Researcher: A tyrosine on one of the target's helices has several binder side chains gathered around it. The target is NADH-quinone oxidoreductase subunit C from the Asgard group, possibly just one domain.

The target sequence is: MSDKEEPGEHHPADREGHETEYELFDEIMNDNPDAVIEEGSYVHKQPRRVFIQVKKDKFRDFAKYLKEEQGVWQCSTLSGRDLGDDLQACYHFFLNDRNISLTARVNVPRDKPEYPSIVDLFPAFEYVENELYEMYGVVAVGLEKKHRVELPEDWPEDEHPLRKDWDDPRGVRERIKRPPVPSAKKEAQ

The starting minibinder, 67 residues long, is: MKVVGVHLRRYDYDPRYWLLRVILEDDDGNYEMYSMRFANRRELVFLLRLHFPDQFDEVLRITESLM

The predicted pose of the binder on its target:
């Protein structure tokens, strides 16, 4: 009951009690006025969590800023979301010196879901950028290894099983929540 | 957000690490998938508190049962 949120809105934390998070947030927003989208950027009510919405075309500049100006080196994960008209890549960083989780979110149009890869800046994202492509169809441009991390080699390239509109033409959705069973173990059904 | 999948295996790129995949589902049936690597329990606990504060106990219990 108390954690219910209205659809499509963010409920940022009060500044009181989140001073260290807001110090970082204000720095980022002031340093990157052309790259950040204010409406999607906020300090979360749960402690030590900052979210920054970043324009697709400025995402690489922003990632470079994080590495070079904020000293970010630790990458925790990459997650994906299907928002309907857009797909979203969510890059999760940890800022050790501040003890703050920073999530950079990039929206891409559903019908041309491309954004620049940042693996050359943060190699730790290579596996998960490939996984995001397989599962959601979001293309990290500049990434070379698009086809070998999760789905079977013979999976159709145009089927992305975590998209909302994937109609599951072979009835395999329940198995997608877990890795596919290797075909050598699969009996003819 | 509720936990609908937890999978654990050795990380393909470096088997010194585990690869943990957590799949969450919202009330509208949309999925969020997180894939993260860790080498030991301290790192696992850190990542789960960081990314799944509301599901921490459940995801930790399931993950350790798969190890």
């Amino acid at each position: 009951m108390s954690d219910k949120e209205e659809p499509g809105e963010h409920h940022p934390a009060d500044r009181e009690g989140h001073e260290t998070e807001y110090e970082l947030f204000d720095e980022i927003m002031n340093d990157n006025p052309d790259a950040v989208i204010e409406e999607g950027s906020y300090v979360h009510k749960q402690p030590r969590r900052v979210f920054i919405q970043v324009k697709k075309d400025k995402f690489r500049d922003f990632a470079k800023y994080l590495k070079e100006e904020q000293g970010v080196w630790q990458c925790s994960t990459l997650s994906g979301r299907d928002l309907g008209d857009d797909l979203q890549a969510c890059y999760h960083f940890f800022l050790n010196d501040r003890n703050i989780s920073l999530t950079a979110r990039v929206n891409v149009p559903r019908d041309k879901p491309e954004y620049p890869s940042i693996v050359d800046l943060f190699p730790a994202f290579e596996y998960v950028e490939n996984e995001l492509y397989e599962m959601y169809g979001v293309v990290a441009v500049g990434l070379e290894k698009k086809h070998r991390v999760e789905l079977p080699e013979d999976w159709p390239e145009d089927e992305h099983p975590l998209r909302k509109d994937w109609d599951d033409p072979r009835g395999v959705r329940e198995r997608i929540k877990r890795p596919p069973v290797p075909s050598a173990k699969k009996e003819a059904q | 957000m509720k936990v609908v999948g937890v999978h654990l295996r050795r990380y393909d790129y470096d088997p010194r690490y585990w690869l943990l995949r957590v799949i969450l589902e919202d009330d509208d049936g949309n999925y969020e998938m997180y894939s993260m690597r860790f080498a030991n329990r301290r790192e696992l606990v850190f990542l789960l508190r960081l990314h799944f504060p509301d599901q921490f106990d459940e995801v930790l219990r399931i993950t350790e049962s798969l190890m």

How do they meet?

Modeller: That tyrosine is target Y127. Nearby, binder R21 forms salt bridges with target E131 and E150. The binder's third strand runs along the target strand around T77 and S79, and its first helix lies against target H92 and F94. Every structure and binding outcome here is computed, and none is measured. Each mutant is built on and compared with the best design so far, the template.

Researcher: Does binding survive the binder edits R9Y+S35N intact?

Modeller: No, it is predicted to weaken sharply. On the first strand, Y9 trades arginine's hydrogen bonds to target Y127 and the V149 backbone for one to E150. On the third, N35 keeps serine's bonds to target T77 and E131 and adds contacts with L78 and V128. This pair alone cannot apportion the loss.

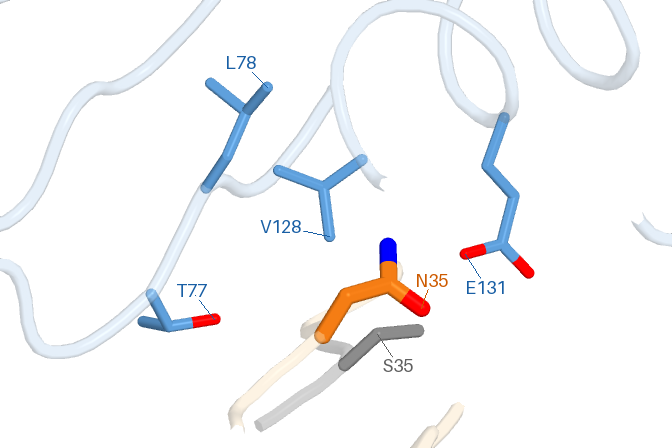
S35N near target T77, L78, V128 and E131, with the old side chain gray, the new one orange and target residues blue. Dashes in these pictures mark polar contacts in a single prediction; the text counts only contacts that most of the models share.

Researcher: If S35N went in alone, would the complex be more or less stable?

Modeller: Less stable, by prediction. Asparagine still bonds to target T77 and E131 but now also presses against E131, so it may be too large here. The milder decline suggests that R9Y adds a cost in the double mutant.

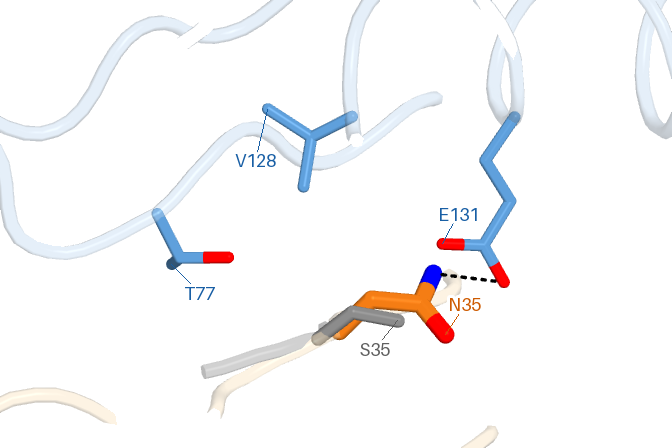
S35N beside target T77, V128 and E131.

Researcher: Which word fits binding with R21Y+S35Q, stronger or weaker?

Modeller: Far weaker, as modelled. On the second strand, Y21 replaces the salt bridges to target E131 and E150 with hydrogen bonds and packing. Q35 loses serine's bond to E131 and lies against target Y127, V128 and E131. Both edits disturb the same acidic patch.

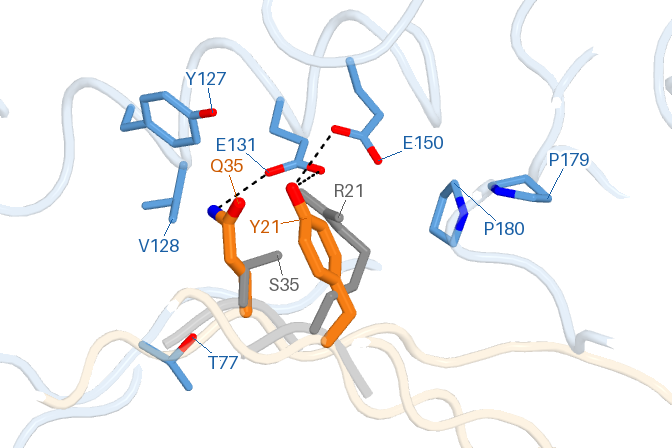
R21Y+S35Q among target T77, Y127, V128, E131 and E150.

Researcher: Does R21Y alone bind less or more avidly than the template?

Modeller: Less avidly, the prediction says. Tyrosine again reaches both target glutamates, but it cannot offset their charge as arginine does, which probably explains the loss. The drop is smaller than with the pair, so S35Q appears costly too.

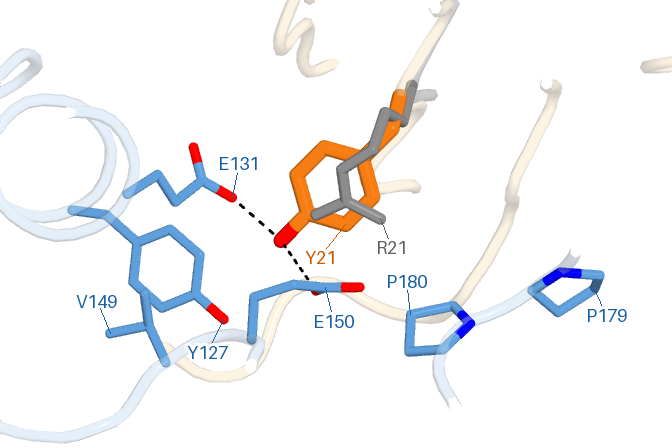
R21Y near target Y127, E131 and E150.

Researcher: Should I expect L19I+D54E to boost binding?

Modeller: Yes, a boost is predicted, and this mutant becomes the template. On the second strand, I19 rests on target Y127 as leucine does, while binder I23 gains contact with target L162. Loop position 54 has no lasting target contact either way. Isoleucine's branched side chain generally suits strands, but neither edit can be credited separately.

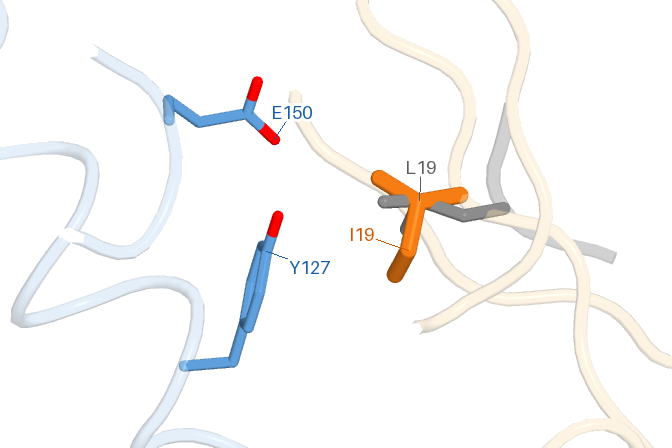
L19I beside target Y127 and E150.

Researcher: Does D12P+F46W damage the interface?

Modeller: No, computed binding benefits, and both edits join the template. Loop residue D12 has no settled contact in the preceding template, whereas P12 sits against target Y127 and may stiffen the loop. In the first helix, W46 meets target F94 as phenylalanine does, with a broader ring. Either or both could help.

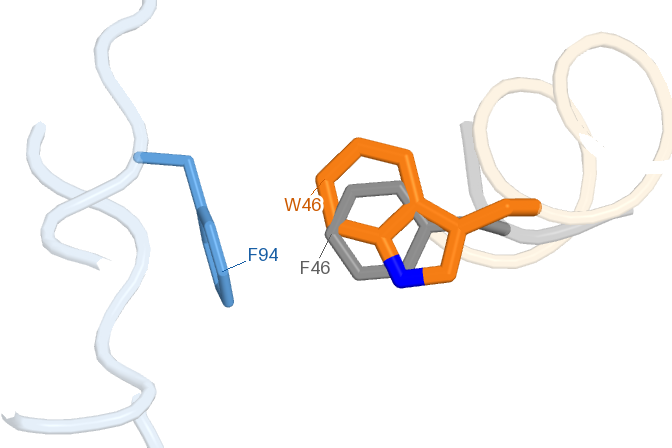
F46W beside target F94.

Researcher: Does binding survive R9H+E32L intact?

Modeller: Yes, it is predicted to be about the same, so the template stays. H9 gives up arginine's hydrogen bonds to target Y127 and V149 and its salt bridge to E150. On the third strand, L32 keeps glutamate's packing against target R81. Unless L32 compensates, R9's bonds seem dispensable, and the trouble with R9Y may be tyrosine's bulk.

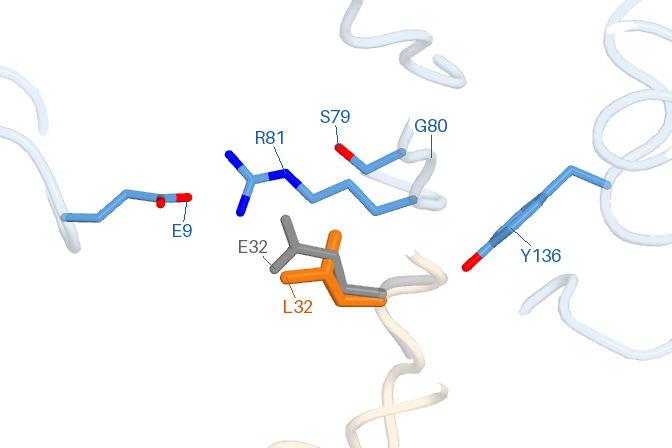
E32L near target S79, G80, R81 and Y136.

Researcher: With I23L+E64Q, would the complex be more or less stable?

Modeller: About equally stable in the model, and neither edit is kept. On the second strand, L23 takes over isoleucine's hydrophobic contact with target L162. Position 64, in the second helix, does not consistently engage the target before or after.

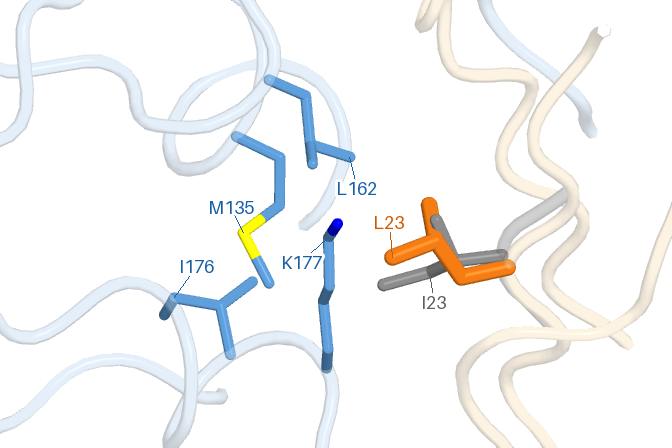
I23L among target M135, L162, I176 and K177.

Researcher: Is binding stronger or weaker with Y34W?

Modeller: Stronger, by prediction, and W34 enters the template. Tyrosine at this third-strand position lies on target S79, while tryptophan spans T77, S79 and H92. Its larger ring plausibly covers the target's sheet better. Binder E32 also gains a salt bridge to target R81, although some contacts elsewhere lapse.

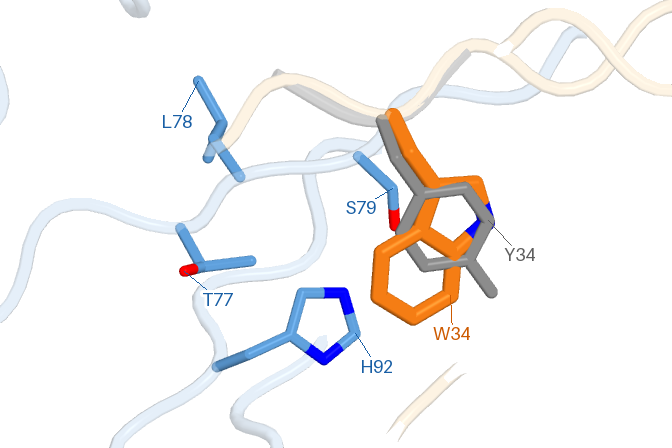
Y34W beside target T77, L78, S79 and H92.

Researcher: Does Y13R+L47V bind less or more avidly than the template?

Modeller: Less avidly, as computed. Loop residue Y13 rests on target E126 and Y127; arginine gains a salt bridge to E126 but leaves Y127. Helix position 47 only grazes target T77 either way. Lost aromatic packing is a plausible cause, though valine's poorer fit in helices could also matter.

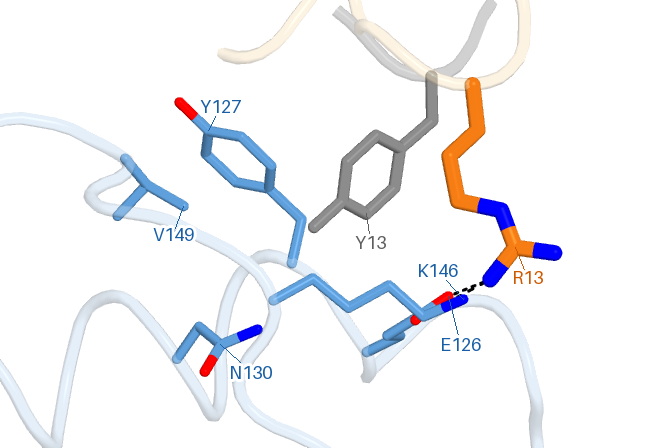
Y13R near target E126, Y127 and N130.

Researcher: Should I expect a boost from G5E+V6I?

Modeller: No, expect no real change, so the template stands. These first-strand positions go from brushing the target around K177 to having no regular contact. Some contacts of binder H7 and R9 also disappear, without evident cost.

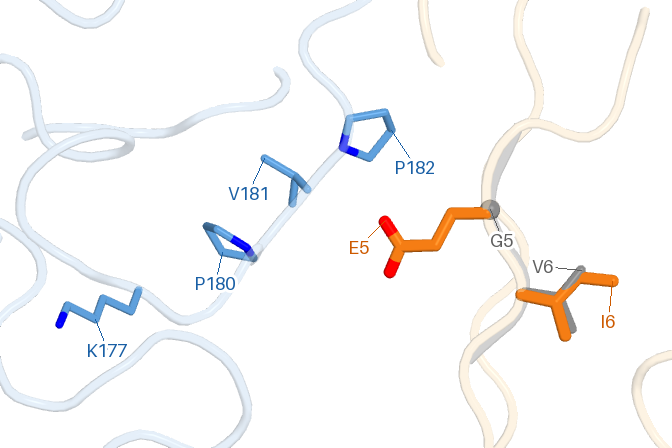
G5E+V6I near target K177, P180, V181 and P182.

Researcher: Can you tell me whether R9K damages the interface?

Modeller: Predicted binding holds, and the template keeps R9. Lysine preserves the hydrogen bonds to target Y127 and the V149 backbone but lacks the salt bridge to E150, which again looks optional from this position.

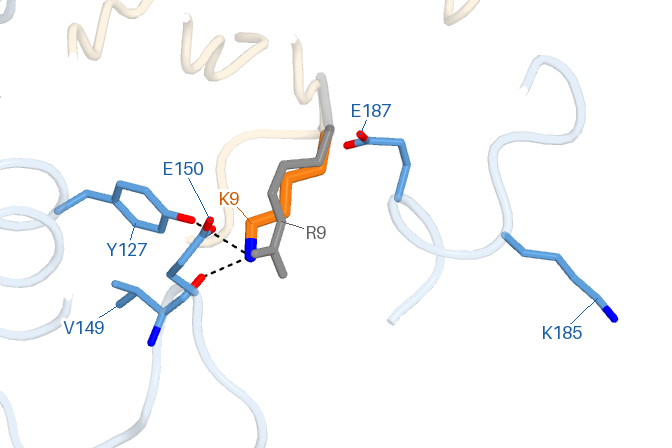
R9K beside target Y127, V149 and E150.

Researcher: Does binding come through Y11Q intact?

Modeller: No, it weakens in the prediction. Loop residue Y11 lies against target Y127, which glutamine hardly reaches, and binder Y13 also loses touch with target E126. The loop probably needs that broad ring to cover Y127.

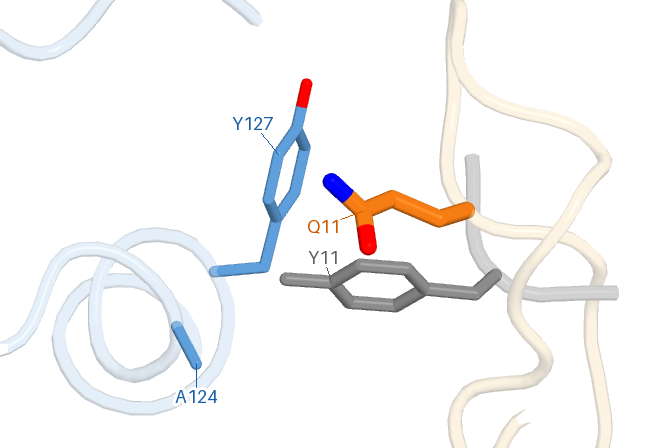
Y11Q near target A124 and Y127.

Researcher: If H7W+R49V went into the binder, would the complex be more or less stable?

Modeller: About equally stable, as modelled, so the template is unchanged. On the first strand, H7 hydrogen-bonds to the backbone of target I176, K177 and R178. Tryptophan loses those bonds but stays against target P179 and P180, which may suffice. Binder position 49, in the first helix, only skims the target's own R49 in either form.

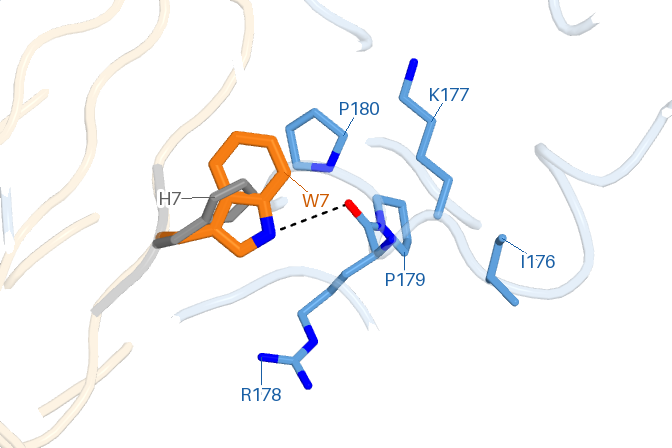
H7W alongside target I176, K177, R178, P179 and P180.

Researcher: Stronger or weaker for H7F+R21Y?

Modeller: Much weaker, by prediction. F7 has no steady hold on the target, and Y21 again exchanges the salt bridges for hydrogen bonds and packing. R21Y alone costs less on an earlier template, so losing the contacts at position 7 may add to the harm.

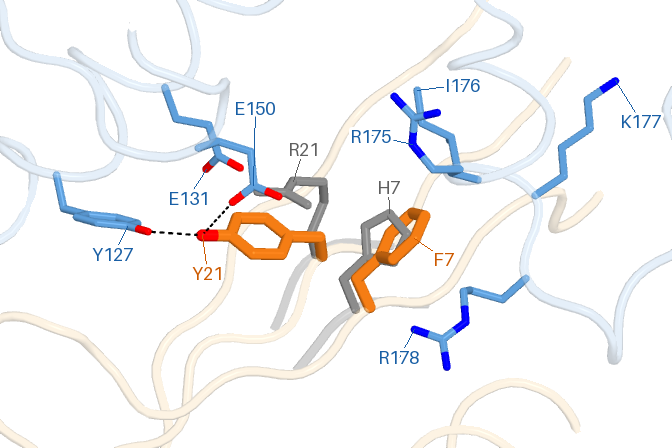
H7F+R21Y with target Y127, E131, E150, I176, K177 and R178.

Researcher: Would H7Y+I19E bind less or more avidly?

Modeller: Far less avidly, as computed. Y7 abandons histidine's contacts and touches target V181 instead. E19 still meets target Y127 and adds a hydrogen bond to it, but brings negative charge close to target E131. Repulsion is a likely contributor, though the edits cannot be separated.

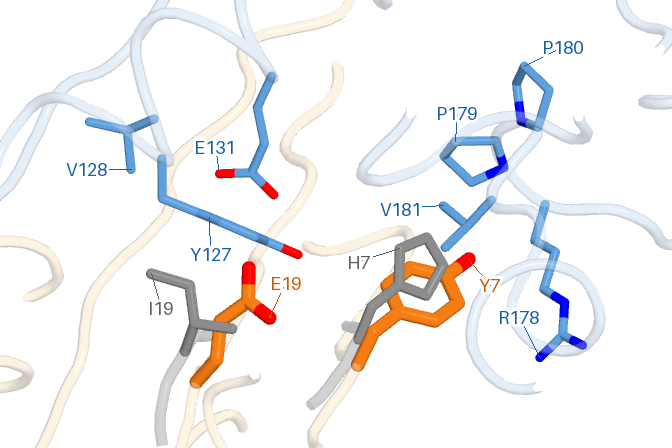
H7Y+I19E with target Y127, E131, P179, P180 and V181.

Researcher: Should I expect I19Y to boost binding?

Modeller: No, expect about the same, and I19 stays. Tyrosine keeps the packing on target Y127 and adds contact and a hydrogen bond with E131, while some contacts elsewhere fade. Position 19 appears to tolerate bulk, which points to charge rather than size as a problem for I19E.

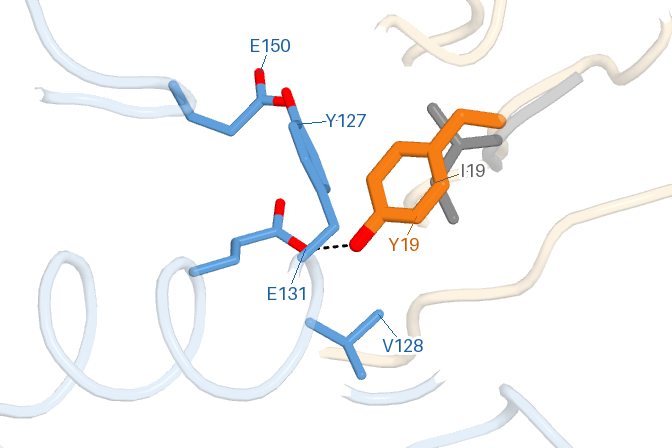
I19Y among target Y127, V128, E131 and E150.

Researcher: Which design comes out best overall?

Modeller: The one carrying D12P+L19I+Y34W+F46W+D54E. It is predicted to bind far better than the start, with a confidently modelled interface.

Its sequence is: MKVVGVHLRRYPYDPRYWILRVILEDDDGNYEMWSMRFANRRELVWLLRLHFPEQFDEVLRITESLM

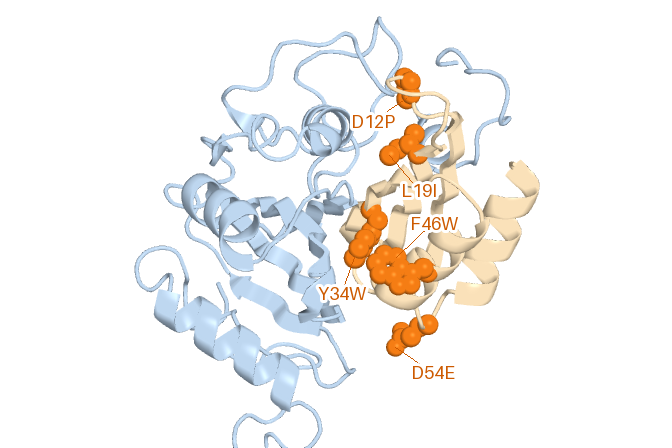
The whole final complex, with the target pale blue, the binder pale orange and side chains that differ from the start as orange spheres.

Researcher: What does this target want from a binder?

Modeller: Around target Y127, the predictions favor rings and hydrophobic side chains: binder Y11 most clearly, with P12, Y13 and I19 supported by paired edits. At target E131 and E150, they favor a positive R21, with a small hydrogen-bonding S35 beside E131. Across the target's sheet they favor a large aromatic W34, and possibly W46 against target F94. Binder Y31 and M33 also sit in the interface, though no mutant tests them.

Binder positions 7 and 9 seem more forgiving: histidine or tryptophan can reach target P179 and P180 from 7, and lysine can replace arginine at 9. The predictions argue against removing the charge at 21, enlarging 35 to an amide or stripping the ring from 11. Less certainly, they also disfavor an acid at 19, tyrosine at 9, and phenylalanine or tyrosine at 7.